The target is a fibrinogen C-terminal domain-containing protein from Crassostrea gigas.

Target sequence: MVFTGNDMLHRLTSLKPQELRVDMERFNGEKAYAVYSRFSVGDEASKYKLEVQGNSGNAGDSLDYNNNMKFSTRDQDNDRWDSSNCAVKYRSAGWFNDCYHANPNGEYADSEKTGGKYIYWYHWKNSVISLKSIQLMIRPRA

Starting nanobody, numbered sequentially rather than by an antibody scheme: QVQLVESGGGLVQAEGSLRLSCLVSGDVLHLHPVGWYRQAPGKQREFVARIDFFGDTDYADSVRGRFTISKDNSKKTLYLQMGSLQPEDTAVYYCRLNGYRDYWGQGTQVTVSS

Predicted complex (target, then binder):
């Protein structure tokens, strides 16, 4: 999922039920995926609250920790880290708890690296090693 | 079910040391930020130290350089090594795990005599 604007995500996910699919690949060529049969983003009044449910796939559920979280940016701290700002520390934006188990909007690395700022999906192999690619896609449920 | 049990509190003279332990039930210590808070009589609970999911530590200014937070995931235990203790450190110390919701221990009393 490319950040295409939370207002657009809200409109798309409120019009019809949406499924989220996340495809990922490691630098060694291994691939995995996660599916969420329900994906929605709330309106601006809700601070674009994330809903993800119905996880399946072989990458594990690294978004559950951020389910029901509000969207945070460097300028708007809505996370559950009461003394600081996840978006500032990791130079990112997202539906942060304190802070996350997956960082699909993180800094891209061109080789395997570790660190909270990079793109990773923890529950795939219980690892924070950066991914070669990640793609988030939504589609209407059939 | 997540439960947190503190131990290691007690009476210590100023400039002394104590080590607090927090046993975390379940297999969750490695997944969430964990830390220590304290509450002195008549005051609000205040932050002391934490370790986040990535292992980064943070400390309140009043304890930086004197206290060290650490954890041992295999023993499911969070620690707070307290050095150079002063009477102002007297408080009930609480262990916290910031998971899908907040989990708190019962607290352990630390009393620093002058």

All structures and binding outcomes here are predicted from models of the two proteins together, not measured.

## Variant 1: CDR1 and CDR3

Val28 to Ala, Pro33 to Ala, Asn98 to Tyr and Gly99 to Tyr are together predicted to impair binding. In the starting binder, Asn98 hydrogen-bonds to the target's Tyr65, Arg80 and Asp98, while Gly99 bonds to Arg80 through its backbone. Pro33 rests on target Asp98, and Val28 has no stable partner. The variant has no reliable pose, but adjacent tyrosines could plausibly crowd this polar network. The start remains the running best.

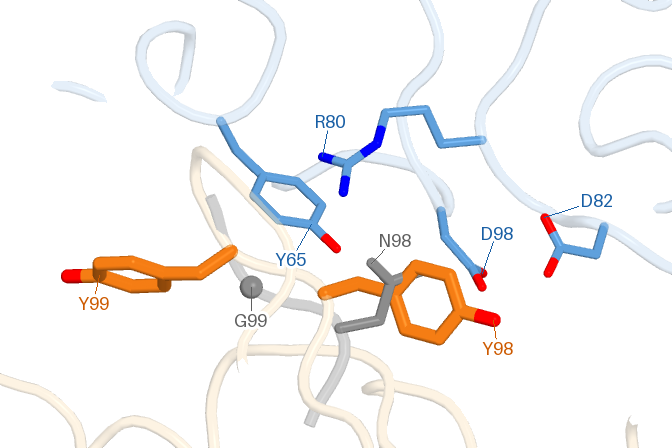
Asn98 to Tyr and Gly99 to Tyr near target Tyr65, Arg80 and Asp98, with old side chains gray, new ones orange and target residues blue. Here and below, any dashes link polar atoms that lie close in one sampled model; a bond that most other predictions lack is treated as absent in the text.

## Variant 2: CDR2 and CDR3

Phe53 to Leu, Asp56 to Asn, Asn98 to Leu and Tyr100 to Phe bring a predicted loss. Binder Phe53 lies against the target's His101, Tyr120, Tyr122 and Val128, and binder Tyr100 against Asp64 and Tyr65. The model cannot place the variant with confidence. However, Asn56 lacks the charge for a salt bridge with target Lys89, and the Leu98 side chain cannot hydrogen-bond, so lost polar contacts may contribute.

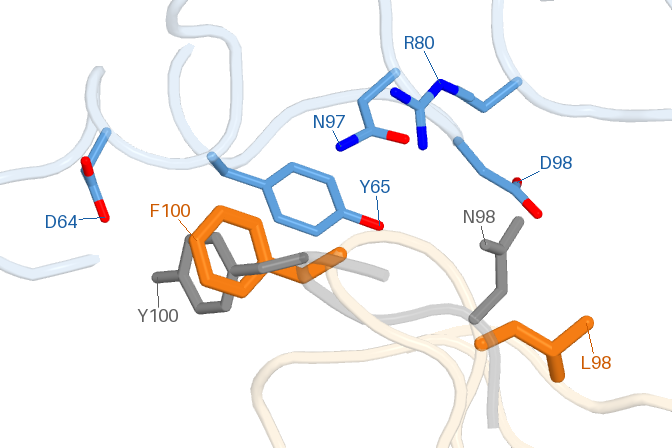
Asn98 to Leu and Tyr100 to Phe beside target Asp64, Tyr65, Arg80 and Asp98.

## Variant 3: position 54

With Phe54 to His alone, predicted affinity rises. This CDR2 phenylalanine sits against the target's Tyr90, Gly116, Tyr120 and Val128. Histidine still packs against Gly116 and Tyr120, and adds hydrogen bonds to Tyr90 and Tyr120. Tyrosines offer both a ring and a hydroxyl, which may explain why a flat, polar side chain suits this spot. The variant becomes the running best.

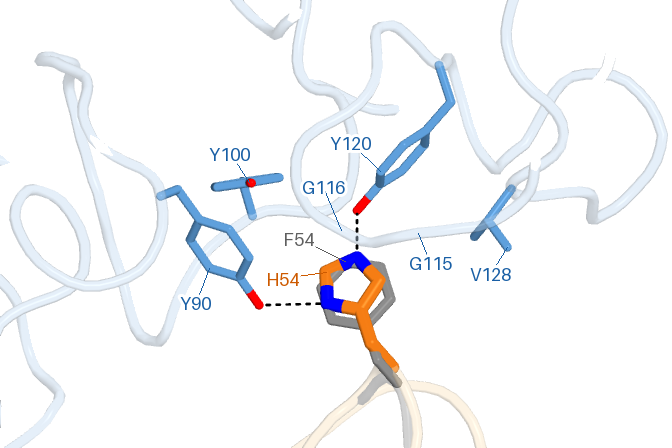
Phe54 to His among target Tyr90, Gly116, Tyr120 and Val128.

## Variant 4: positions 53, 100 and 101

Phe53 to Pro, Tyr100 to Leu and Arg101 to Gln produce a large predicted loss, with no dependable pose. Proline restricts the CDR2 backbone and is unlikely to cover the target's His101 and Tyr122 as phenylalanine does. Leucine lacks the hydroxyl of binder Tyr100, which hydrogen-bonds to target Asp64 in the running best. Binder Arg101 only grazes target Arg80, so it has little contact to lose.

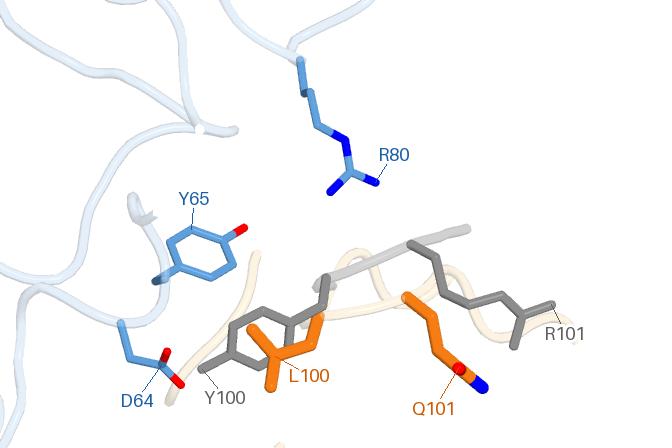
Tyr100 to Leu and Arg101 to Gln near target Asp64, Tyr65 and Arg80.

## Variant 5: positions 28, 54, 57 and 99

Val28 to Ile, His54 to Phe, Thr57 to Ile and Gly99 to Tyr make predicted affinity fall sharply, and the pose is uncertain. The binder's Val28 and Thr57 have no lasting target contacts. Restoring Phe54 gives up the hydrogen bonds to target Tyr90 and Tyr120, while Tyr99 puts a large ring where the binder's backbone meets target Arg80. This variant cannot separate those effects.

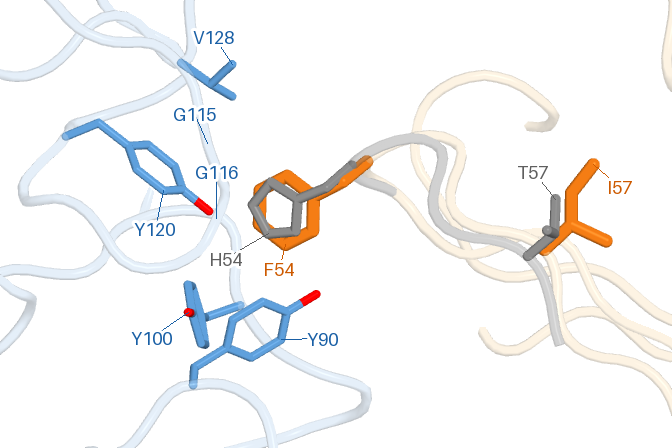
His54 to Phe and Thr57 to Ile, with target Tyr90, Gly116, Tyr120 and Val128.

## Variant 6: positions 50, 53, 54 and 96

Arg50 to Tyr, Phe53 to Thr, His54 to Ser and Arg96 to Tyr are predicted to impair binding severely. No convincing complex emerges. Binder Arg50 normally lies against target Trp81 and forms a salt bridge with Asp98, while binder Arg96 pairs with target Asp82. Tyrosine supplies neither charge, and the smaller threonine and serine probably leave the target's aromatic patch poorly covered.

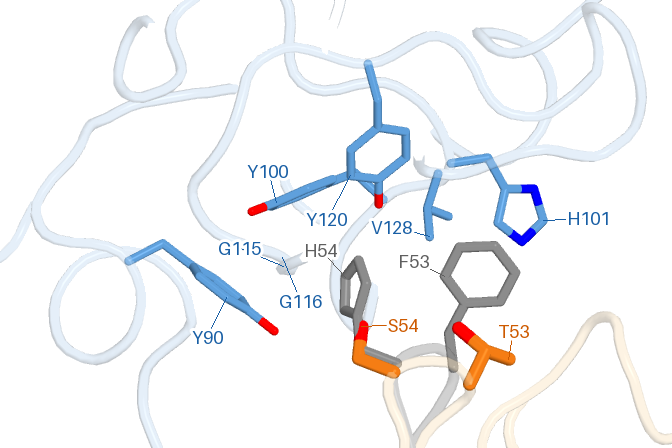
Phe53 to Thr and His54 to Ser, laid onto the earlier pose near target Tyr90, His101, Tyr120 and Val128.

## Variant 7: position 53

Phe53 to Tyr, on its own, causes a steep predicted loss. The only addition is a hydroxyl at the tip of a ring surrounded by the target's His101, Tyr120, Tyr122 and Val128. That group may not fit, or may be buried without a hydrogen-bond partner, although no trustworthy pose is available to check. Even a conservative substitution can be costly in the model.

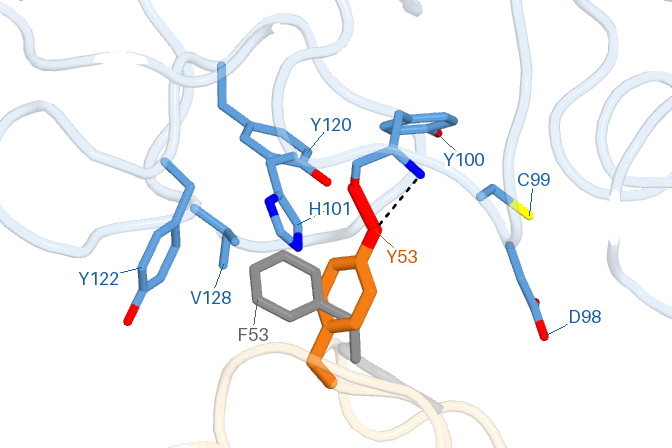
Phe53 to Tyr amid target His101, Tyr120, Tyr122 and Val128.

## Variant 8: positions 33, 54 and 99

After Pro33 to His, His54 to Ile and Gly99 to Asp, predicted affinity falls a long way. The binder finds no clear placement. Histidine replaces the compact proline against target Asp98, and isoleucine cannot reproduce the hydrogen bonds of binder His54. Aspartate might seem a natural partner for target Arg80, but Gly99 makes that contact through its backbone, which a side chain could disturb.

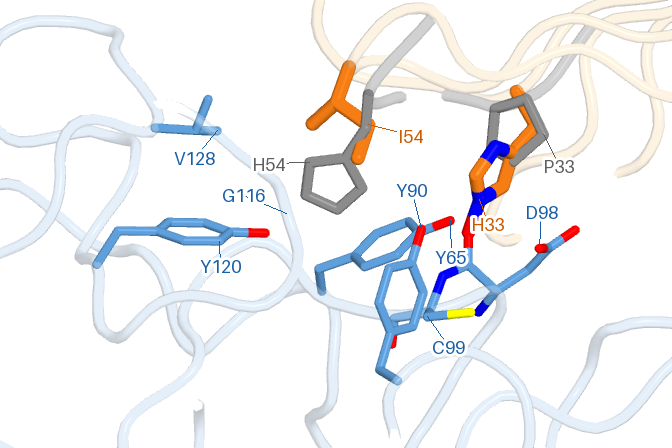
His54 to Ile and Pro33 to His, with target Tyr90, Asp98, Gly116 and Tyr120.

## Variant 9: position 99

Gly99 to Tyr by itself is predicted to impair binding greatly, leaving the pose unresolved. Glycine takes little room and allows backbone angles that other residues disfavor, and CDR3 may need either property to reach target Arg80. This substitution could therefore account for much of the predicted loss in variants 1 and 5.

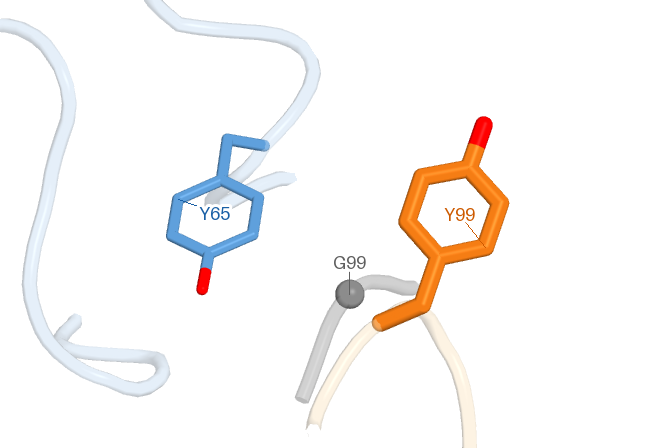
Gly99 to Tyr near target Tyr65.

## Variant 10: positions 32, 53 and 58

His32 to Met, Phe53 to Met and Asp58 to Glu yield a large predicted gain. Binder Met32 keeps the packing against target Tyr65. Met53 stays against the target's His101 and Tyr122 but no longer reaches Tyr120 or Val128. Where Asp58 only brushed target Trp81, the longer Glu58 lies against it and hydrogen-bonds to Ser83.

Elsewhere, binder His30 meets target Tyr122 and Gly99 gains a backbone bond to target Asn97, while His54 loses its tyrosine contacts. Flexible methionines and a longer acid may let the loops settle differently, but no single substitution can be credited. All three carry forward in the new running best.

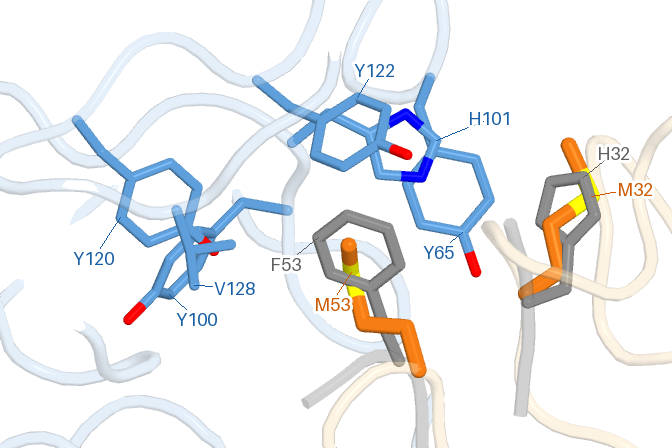
Phe53 to Met and His32 to Met, with target Tyr65, His101, Tyr120 and Tyr122.

## Variant 11: positions 31, 50 and 58

Leu31 to Phe, Arg50 to Gly and Glu58 to Asp lead to a heavy predicted loss and no credible pose. Binder Leu31 nestles against the target's His101, Tyr122 and His123, where phenylalanine may fit differently. Gly50 removes both the salt bridge to target Asp98 and the packing against Trp81. The shorter Asp58 probably withdraws from that same tryptophan and from Ser83.

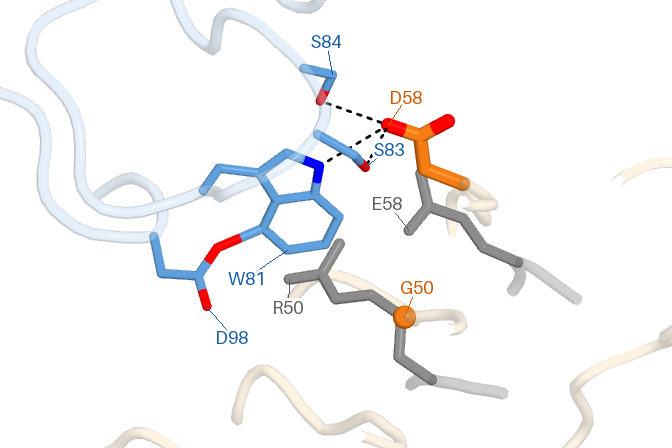
Glu58 to Asp and Arg50 to Gly near target Trp81, Ser83 and Asp98.

## Variant 12: positions 33, 99 and 101

With Pro33 to Val, Gly99 to Ser and Arg101 to Tyr, predicted affinity falls markedly. Binder Val33 still touches target Asp98, and Tyr101 gains packing against target Tyr65. Ser99 bonds to the backbone of target Arg80, but glycine's link to Asn97 disappears. Binder Asn98 also loses its backbone bond to Tyr65, and Glu58 its packing against Trp81. Other contacts form, including binder His54 against target Tyr120 and Val128, so the contacts do not fully explain so large a loss.

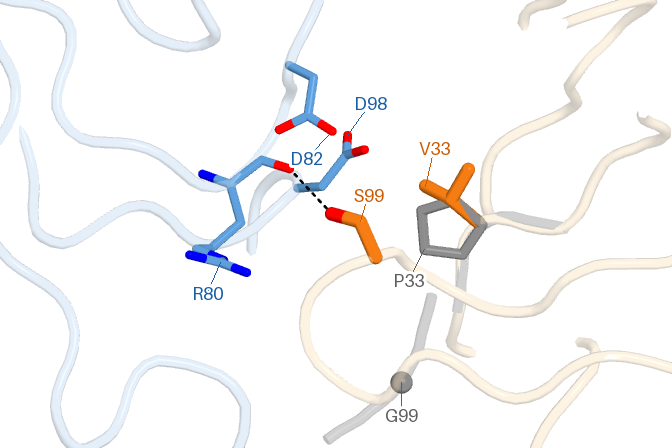
Gly99 to Ser and Pro33 to Val near target Arg80, Asp82 and Asp98, with the old binder laid onto the new pose.

## Variant 13: positions 31, 98, 100 and 102

Leu31 to His, Asn98 to Arg, Tyr100 to Thr and Asp102 to Val are predicted to improve binding. Binder His31 keeps the backbone bond to target His101 and the packing against His101 and Tyr122. Arg98 retains the backbone bond to target Tyr65, lies along Arg80 and Asp98, and trades asparagine's bonds to those residues for one to Asn97. Binder His30 and His54 gain hydrogen bonds to target Tyr122 and Tyr120, respectively.

There are apparent costs: Arg98 brings like charge near target Arg80, Gly99 loses its bond to Arg80, and Val102 abandons a salt bridge with it. Thr100 only skims the target's Asp64 and Tyr65. The new bonds may compensate, though the contacts give no clear explanation. This variant becomes the running best.

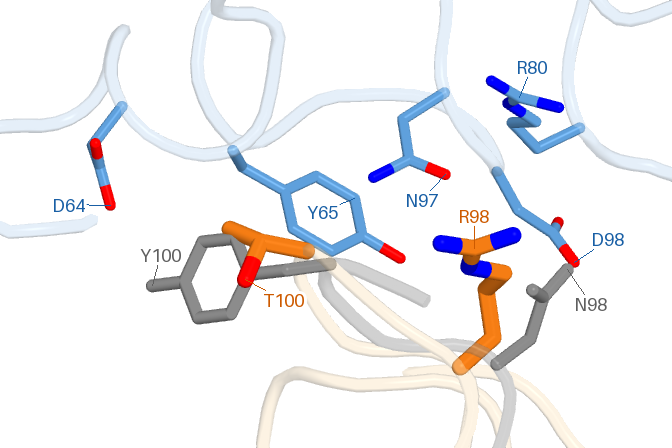
Asn98 to Arg and Tyr100 to Thr beside target Asp64, Tyr65, Arg80, Asn97 and Asp98.

## Variant 14: positions 33, 50, 53 and 58

Pro33 to Glu, Arg50 to Asp, Met53 to Gln and Glu58 to Asp give a major predicted loss, without a reliable pose. Binder positions 33 and 50 both face target Asp98, so acids there would replace a salt bridge with likely repulsion. Gln53 brings a polar amide to methionine's place against target His101 and Tyr122, and Asp58 shortens the reach toward Trp81 and Ser83.

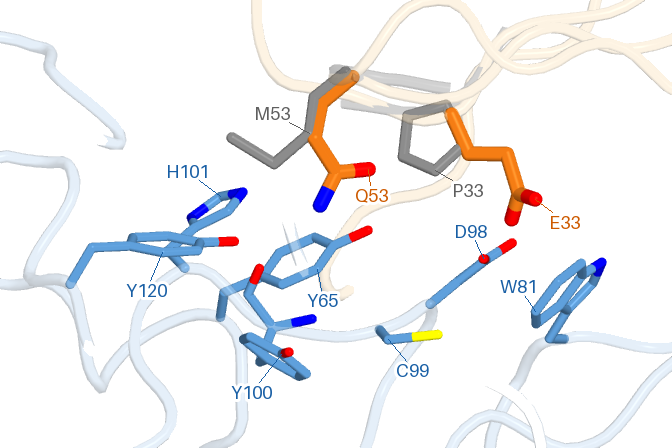
Met53 to Gln and Pro33 to Glu, laid onto the earlier pose near target Trp81, Asp98 and His101.

## Variant 15: positions 50, 98 and 99

Arg50 to Lys, Arg98 to Gln and Gly99 to Ile are predicted to impair binding substantially, and the placement is again uncertain. Lysine keeps the charge facing target Asp98 but lacks arginine's flat guanidinium group, which may suit Trp81. Gln98 has less reach along target Arg80 and Asp98, and branched Ile99 could distort the backbone that bonds to target Asn97.

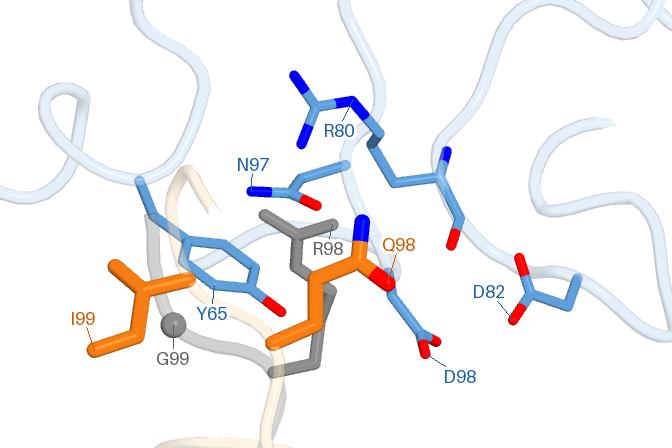
Arg98 to Gln and Gly99 to Ile near target Tyr65, Arg80, Asn97 and Asp98.

## What the target wants from a binder

The overall best is variant 13, which also carries the substitutions from variants 3 and 10. Its predicted binding is far better than the start's, and its modelled interface is moderately confident.

Final sequence: QVQLVESGGGLVQAEGSLRLSCLVSGDVLHHMPVGWYRQAPGKQREFVARIDMHGDTEYADSVRGRFTISKDNSKKTLYLQMGSLQPEDTAVYYCRLRGTRVYWGQGTQVTVSS

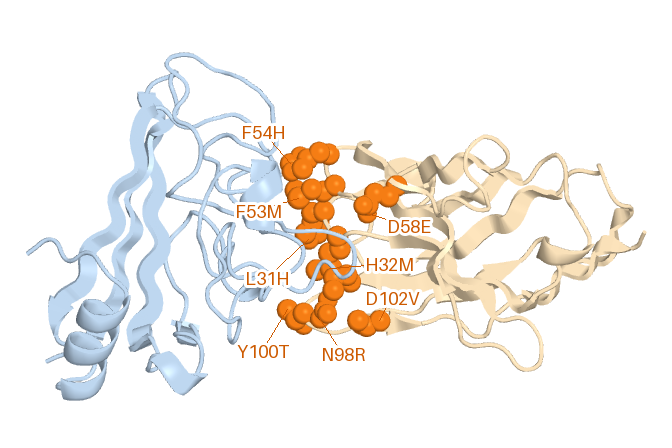
The final complex, with the target pale blue, the binder pale orange and side chains that differ from the start as orange spheres.

Against the target's His101, Tyr120 and Tyr122, the predictions favor histidines at binder positions 30, 31 and 54, where they combine packing with hydrogen bonds. They favor methionine at 53 and at 32, the latter against target Tyr65. Of these choices, only His54 is supported by a single substitution.

The preferred models also match charges: binder Arg50 with target Asp98, Arg96 with Asp82, and Asp52 and Asp56 with Lys89. Binder Glu58 reaches the target's Trp81 and Ser83, while Pro33 and Arg98 lie against Asp98 and Gly99 bonds to Asn97. A ring at binder position 100 and an acid at 102 appear dispensable.

The predictions argue most directly against tyrosine at binder position 53 or 99. On weaker evidence from combined substitutions, they also favor keeping Pro33, Arg50 and Gly99, and avoiding acids that face target Asp98.